The target is a DUF2283 domain-containing protein from Flavobacteriales.

Target sequence: MHQKINNIRLKISEDNSAVGYIYLENTEDKQERKVSKMIALSDVVNDYRGVPVYLDFNKDGHLMGIEIVG

Starting nanobody, numbered sequentially along its chain: QVQLQESGGGLVQAGGSLTLSCAVSGLTFSNYNYGWFRQAPGKEREFVAAIRTFSGITYYTDSVKGRFTISRDNAKNTVFLQMNSLKPEDTAVYYCAAVSKGSFRGGTSESEYDYWGQGTQVTVSS

Here is the predicted structure of the unmutated complex.
């Protein structure tokens, strides 16, 4: 079953505007948000040359958030 | 010069609580993630908890879940480990460690970490 979201919320670091976290949310879902797995983008994209990006998943395989470290 | 300085260790009775602190200097605190490890006499050093400093996402070894809480204060460049409901098996030297965010892969492996503190002794008596 594919994830559904109805909100994208960005939080940017006060100390470094190139660092942020993107929350992928469904405000109608009362399930507690809990990250159970993290994947670094550099580990799955061949020859990745971008900034560090981390993909955070819950136990059901849904993408809960993305951290970008510029 | 990078320094990670643990404090707050000591002797406590089983069921008690302690708060460990790790003061970080010589690096840009927000560019790193942090972890706590512990080593009991005669055992290998083991993962306890880790925190990602920006998001606040935390990771715990199973034996401490529900009892220990890792946290940080970005303004004070300090990482904390709140230890509640302490048991004799929690007796160990506790180490704070830092890993650059580019190298972080969940924080459970010692090999991820670039910098280590000297450790602080926690002793839990029955």

The structures and binding effects described here are computed, not measured, and may be mistaken.

The first candidate carries R105Y, in the binder's CDR3, and is expected to be a much weaker binder than the starting design. Arg105 lies against the target's Ala40 and Asp43, hydrogen-bonds to Ser42 and forms a salt bridge with Asp43. Tyrosine trades that flexible, positive side chain for a neutral ring, and the candidate cannot be placed reliably on the target. Losing the charge pair is a plausible cause.

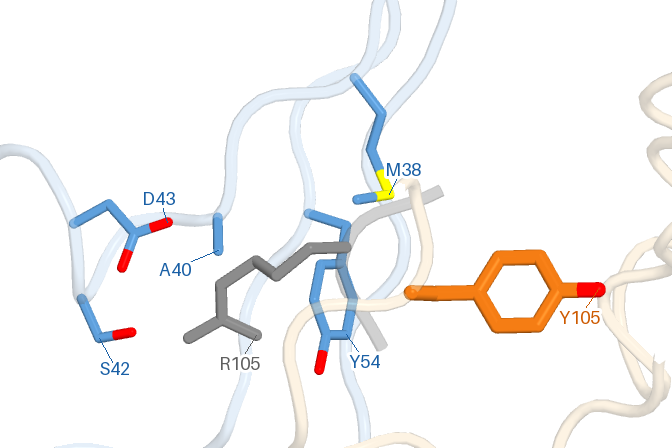
R105Y, laid onto the earlier design's pose, with the old side chain gray, the new one orange and target residues, including Ser42 and Asp43, blue. Dashes in these pictures mark polar contacts in a single prediction; the text goes by what most predictions agree on, which may be fewer bonds.

Next come F54M and S55W in CDR2, and computed binding goes down. The binder's Phe54 covers a patch of target strand and loop made of Lys11, Ile12, Ser13, Val19, Gly20 and Tyr21, while Ser55 rests against Tyr21. No dependable pose emerges for this candidate. Methionine lacks a flat ring and tryptophan needs far more room than serine, so either could be responsible.

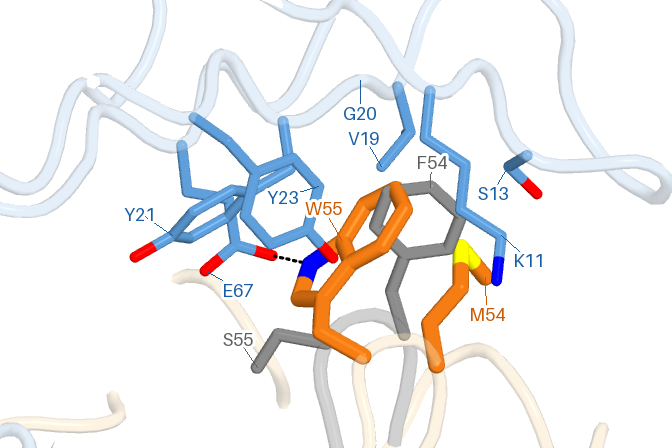
F54M and S55W near the target's Lys11, Val19, Gly20 and Tyr21.

The CDR3 pair S103K and D114S is expected to help. Binder position 103 only grazes the target's Tyr54, as serine or lysine, and position 114 has no lasting contact either way. The gains appear elsewhere: the binder's Ser30 hydrogen-bonds to the target's Asp15, and the backbone of Gly102 to Tyr54. A shift in loop shape or the added positive charge may contribute, but the mutations cannot be credited separately. Both are carried forward in the running best.

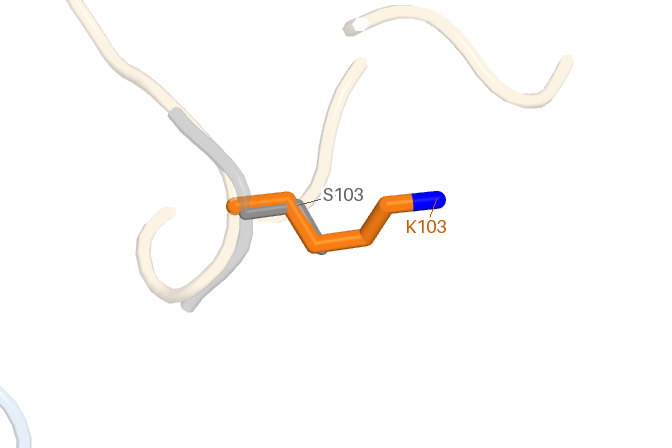
S103K, with no target residue close enough to be drawn.

With G102E and R105N, the candidate is expected to be a weaker binder than the running best. Glu102 meets the target's Pro52 but lacks glycine's backbone hydrogen bond to Tyr54. Asn105 hydrogen-bonds to the target's Asp43, yet cannot form a salt bridge and no longer reaches Ala40 or Ser42. The binder's Ser30 also loses its bond to Asp15. Arg52 and Phe104 of the binder move against the target's Tyr54, apparently without making up the difference.

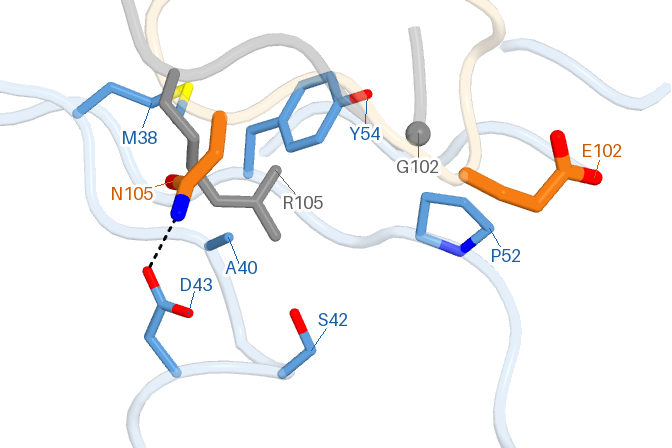
G102E and R105N with the target's Ser42, Asp43, Pro52 and Tyr54.

S55D, on its own, is expected to hurt badly. The binder's small, neutral serine sits against the target's Tyr21, whereas with aspartate the binding position becomes uncertain. The target's Glu67 is nearby, so repulsion between acidic side chains is a reasonable inference, though there is no trustworthy structure to confirm it.

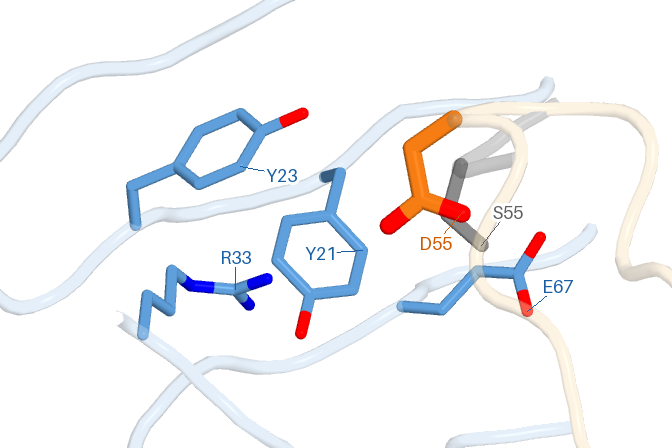
S55D beside the target's Tyr21, Tyr23 and Glu67.

Computed binding goes down sharply for F54W with K103L. The binder's Trp54 touches the same target residues as phenylalanine, and Leu103 gives up only a glancing contact with the target's Tyr54. The binder's Asn31 even gains a hydrogen bond to Asn16. These contacts do not explain the drop. The larger ring may fit less well, or the lysine's charge may matter at a distance.

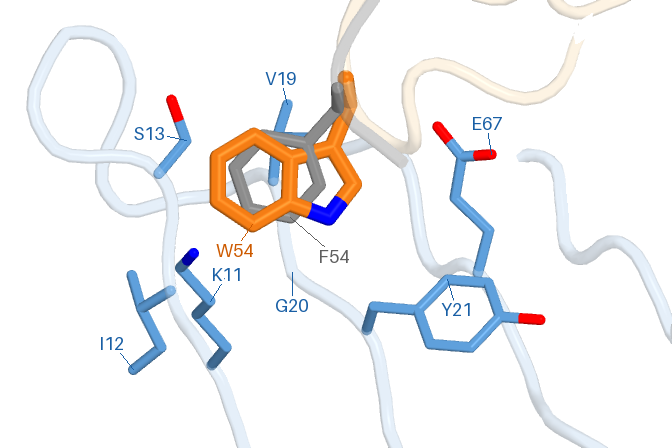
F54W with the target's Lys11, Ile12, Ser13, Val19, Gly20 and Tyr21.

The CDR3 mutation K101V is expected to hurt. In the running best, Lys101 lies against the target's Val19 and Val69, and its backbone hydrogen-bonds to Tyr54. Valine keeps that bond and the Val69 contact but falls short of Val19. The binder's Arg52 also leaves Met38, and Arg105 sits less snugly against Asp43. A short, branched side chain may fill this nonpolar spot poorly.

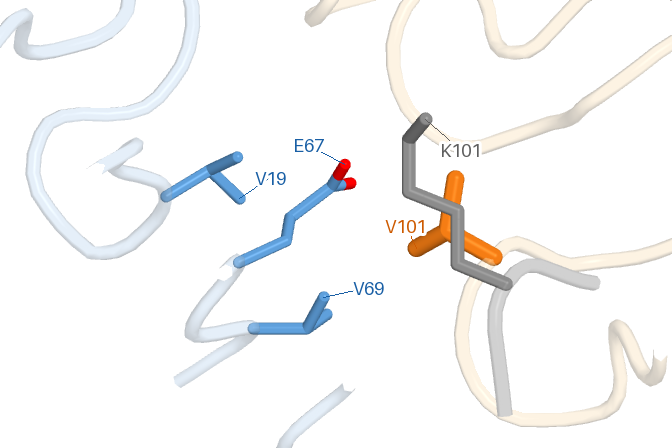
K101V near the target's Val19, Glu67 and Val69.

R105T is expected to make a much weaker binder. Threonine only brushes the target's Met38 and Asp43, losing arginine's salt bridge, its hydrogen bond to Ser42 and its contact with Ala40. Elsewhere, the binder's Gly102 loses its bond to Tyr54 and Arg52 slips off Met38. A hydroxyl on a short side chain seems a poor substitute for arginine's reach and charge.

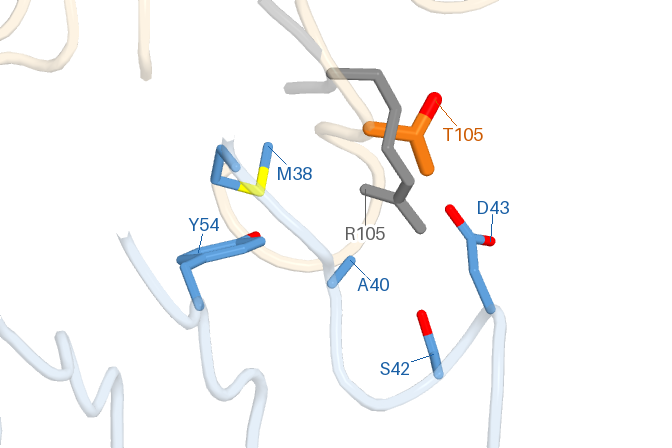
R105T with the target's Met38, Ala40, Ser42 and Asp43.

V99I and K101P together leave computed binding about unchanged, and the running best stays. Neither residue at binder position 99 holds a contact with the target. Pro101 skims the target's Pro52, Tyr54 and Val69, losing Val19 and the backbone hydrogen bond. The binder's Ser30, Arg52 and Ile57 also lose contacts, while Asn31 gains a bond to Asn16 and Phe104 settles against Tyr54. The gains may offset the losses, so leaving Val19 does not always carry a net cost.

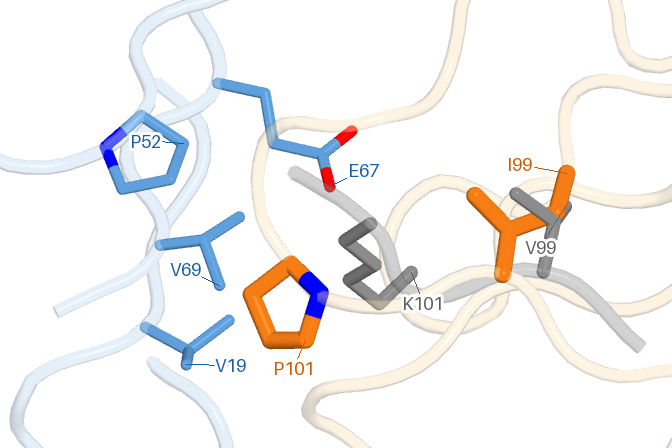
V99I and K101P, shown with the target's Val19, Pro52, Glu67 and Val69.

For R52K, in CDR2, computed binding goes down steeply. The binder's Arg52 forms salt bridges with the target's Asp56 and Glu67 and leans on Met38. With lysine, no convincing pose is found, although the charge is the same. Arginine's broad, flat guanidinium group can donate hydrogen bonds in several directions, which probably lets it join both acids in a way that lysine's single amino group cannot.

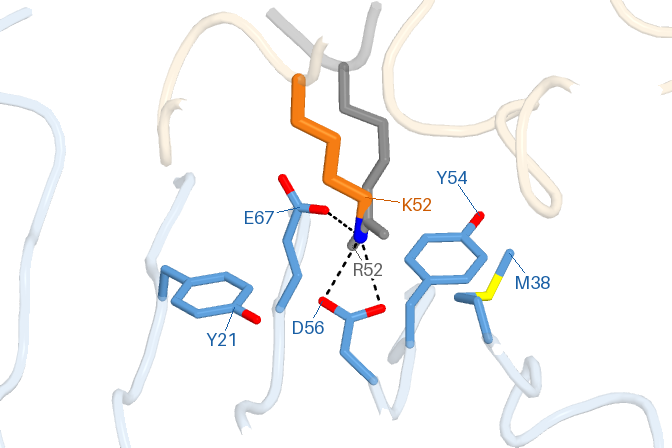
R52K with the target's Met38, Asp56 and Glu67.

Combining R52K with K101R is also expected to hurt severely. The candidate has no well-defined placement, so neither the salt bridges of binder position 52 nor the Val19 and Val69 contacts of position 101 can be traced. An arginine elsewhere does not rescue the lysine. Since R52K alone has a similar effect, this says little about Arg101 itself.

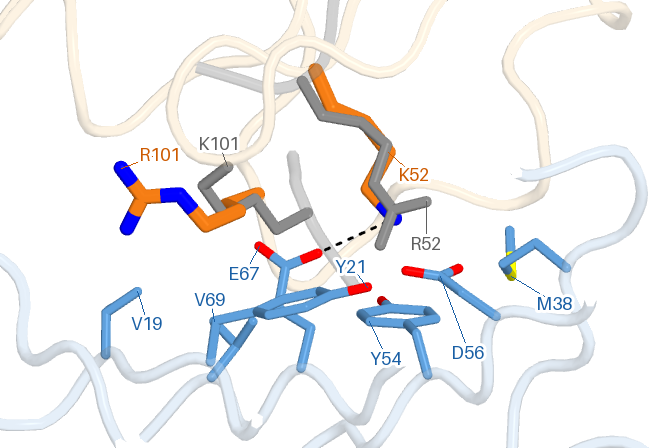
R52K and K101R among the target's Val19, Asp56, Glu67 and Val69.

The candidate with I57R and G102V is expected to be a far weaker binder. In CDR2, Ile57 offers a nonpolar surface to the target's Tyr21 and Val35. Arginine stays against Val35 and hydrogen-bonds to its backbone, but leaves Tyr21, as does the binder's Ser55. Val102 touches the target's Pro52 and loses the backbone bond to Tyr54. Other binder residues gather against that tyrosine, while the Asp15 bond and Arg52's contact with Met38 disappear. Either mutation could drive this rearrangement.

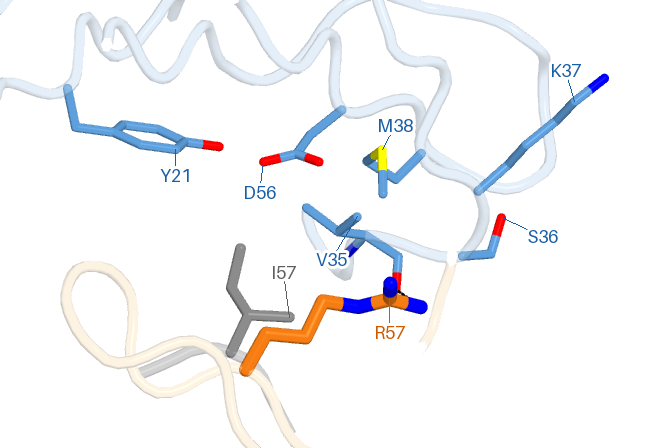
I57R near the target's Tyr21, Val35 and Met38.

S55H is expected to make little difference. Histidine preserves the binder's contact with the target's Tyr21, and also touches and hydrogen-bonds to Glu67. The position evidently has room for a modest polar ring, but the new bond may only repay the cost of displacing water from these groups. The running best keeps serine.

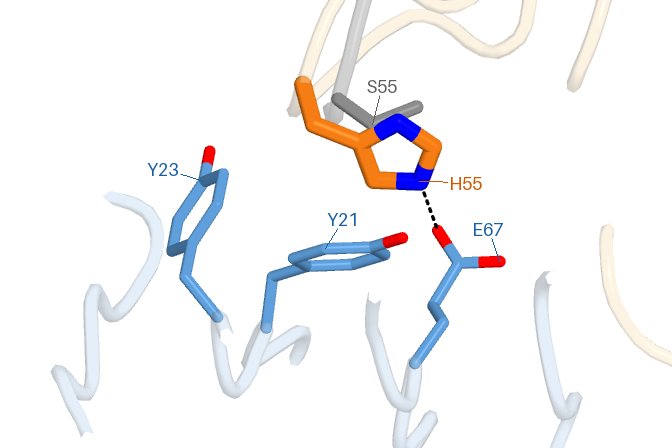
S55H with the target's Tyr21, Tyr23 and Glu67.

With K101L, computed binding goes up. Like lysine, the binder's Leu101 lies against the target's Val19 and Val69 and keeps the backbone bond to Tyr54. It reaches farther than valine and brings no charge to this nonpolar spot, which likely explains the benefit. Meanwhile, the binder's Ser30 draws against Asp15, and Arg105 adds a hydrogen bond to Tyr54, losing some packing with Asp43 but keeping the salt bridge. This candidate becomes the running best.

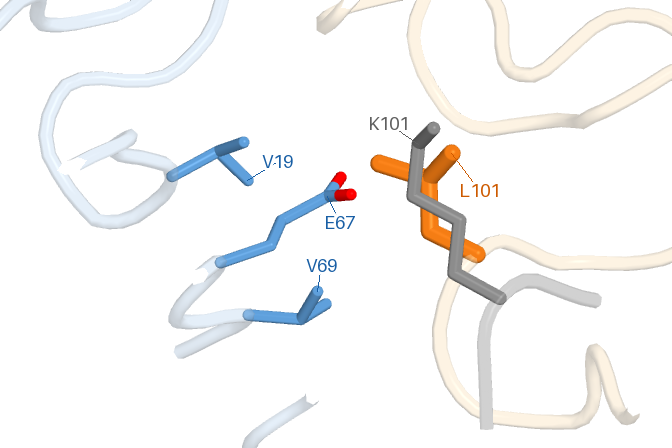
K101L beside the target's Val19, Glu67 and Val69.

S55R is expected to hurt. Where serine simply touches the target's Tyr21, arginine hydrogen-bonds to it and extends to Tyr23. However, the binder's Ile57 comes away from Tyr21 and Arg52 from Met38. The long side chain may make its own contacts at the expense of its neighbors in CDR2.

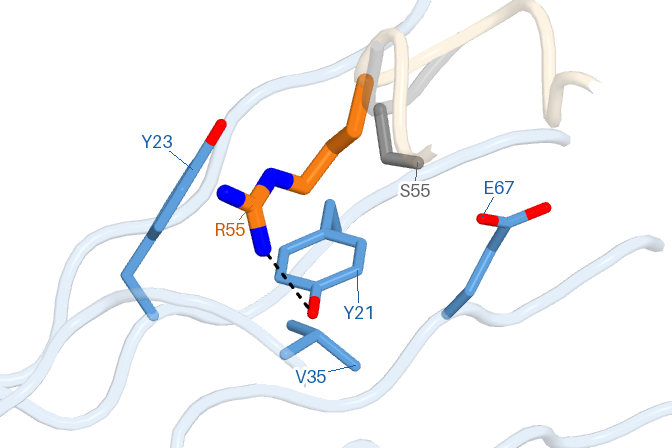
S55R with the target's Tyr21, Tyr23, Val35 and Glu67.

F54Q and I57V yield what is expected to be a much weaker binder. Of the broad target patch under phenylalanine, Gln54 retains only Val19, and the shorter Val57 keeps Tyr21 but loses Val35. The binder's Leu101 also leaves Val19, Arg52 leaves Met38, and Ser30 loses its bond to Asp15. Both mutations remove nonpolar surface, so they may share the responsibility.

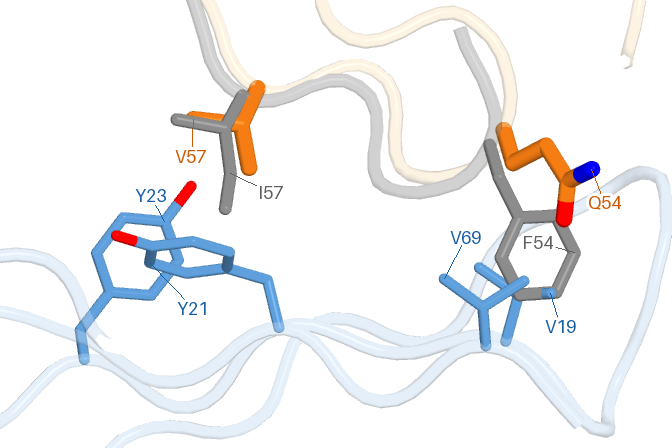
F54Q and I57V, with the old binder laid onto the new pose, near the target's Val19, Tyr21 and Tyr23.

Computed binding goes down with S30L, in CDR1. The binder's Ser30 nestles against the target's Asp15 and hydrogen-bonds to it. Leucine has no hydroxyl to offer and makes only faint contact with Asp15 and Ser17. The binder's Arg105 also trades its bond to Tyr54 for closer packing with Asp43. This polar target loop appears to suit a small hydrogen-bond donor better than a greasy side chain.

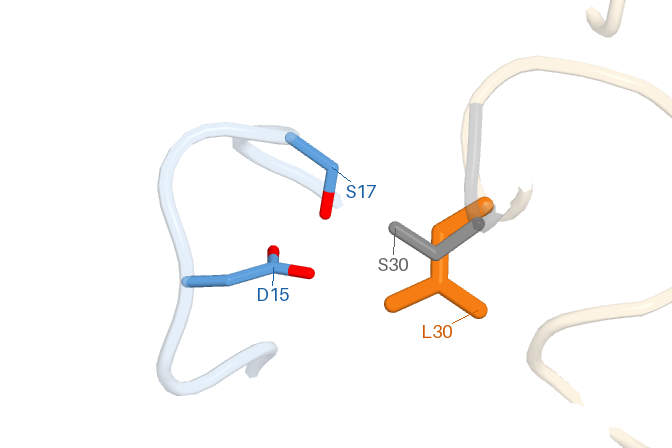
S30L next to the target's Asp15 and Ser17.

F54D paired with S55K is expected to hurt greatly. Binder residues that lay against the target's Val19, Gly20 and Tyr21 region both become charged, and the candidate has no reliable pose. Aspartate would be costly to bury where the phenyl ring sat, and lysine may crowd its neighbors, but their effects cannot be separated.

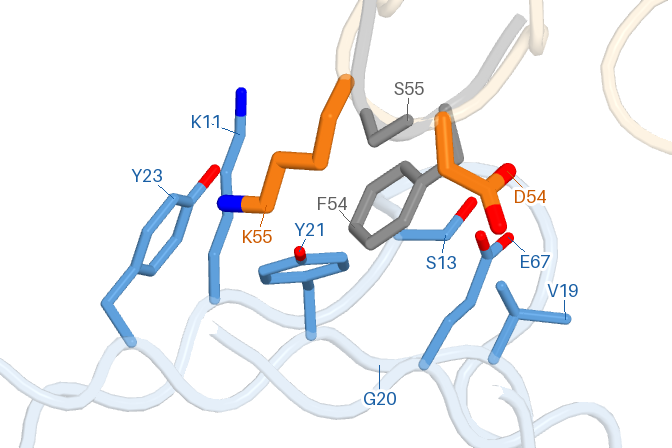
F54D and S55K, laid onto the earlier design's pose, with the target's Val19, Gly20, Tyr21 and Glu67.

The R105I candidate is expected to be a weaker binder. Isoleucine just grazes the target's Met38 and Asp43, giving up the Ala40 contact, the hydrogen bonds to Ser42 and Tyr54, and the salt bridge. The binder's Ile57 gains contact with Asp56 and the backbone of Phe104 bonds to Tyr54, while Ser30 loosens against Asp15. As with the other replacements here, the missing length and charge are the likely cause.

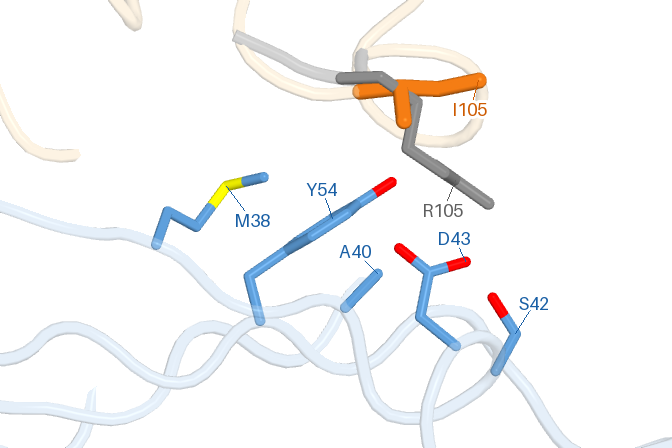
R105I with the target's Ala40, Ser42, Asp43 and Tyr54.

The best design overall carries K101L, S103K and D114S. It is expected to be a much stronger binder than the starting design, although its modelled interface is only moderately certain.

Final sequence: QVQLQESGGGLVQAGGSLTLSCAVSGLTFSNYNYGWFRQAPGKEREFVAAIRTFSGITYYTDSVKGRFTISRDNAKNTVFLQMNSLKPEDTAVYYCAAVSLGKFRGGTSESEYSYWGQGTQVTVSS

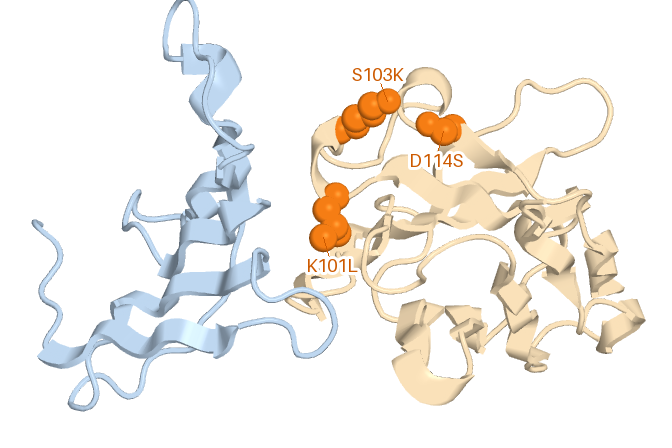
The whole final complex, with the target pale blue, the binder pale orange and the side chains that differ from the start as orange spheres.

Against this target, the predictions favor arginines at binder positions 52 and 105. Arg52 pairs with the target's Asp56 and Glu67, where even lysine falls short. Arg105 reaches Asp43, Ser42 and Tyr54, and none of the neutral replacements matches it.

They also favor well-fitted nonpolar side chains: Phe54 over the target's Lys11 to Ser13 and Val19 to Tyr21, Ile57 against Tyr21 and Val35, and Leu101 against Val19 and Val69, with Phe104 on Met38. Leucine at 101 does better than lysine or valine. Every candidate that alters binder position 54 or 57 fares worse, though always with a second mutation present.

Small residues complete the predicted interface. Ser30 supplies a hydroxyl to the target's Asp15, where leucine is disfavored. Gly102 offers its backbone to the target's Tyr54, a bond lost in both candidates with a side chain there. Binder position 55 accepts serine or histidine, but aspartate and arginine are best avoided. Lys103 and Ser114 are favored as a pair despite making little or no direct contact.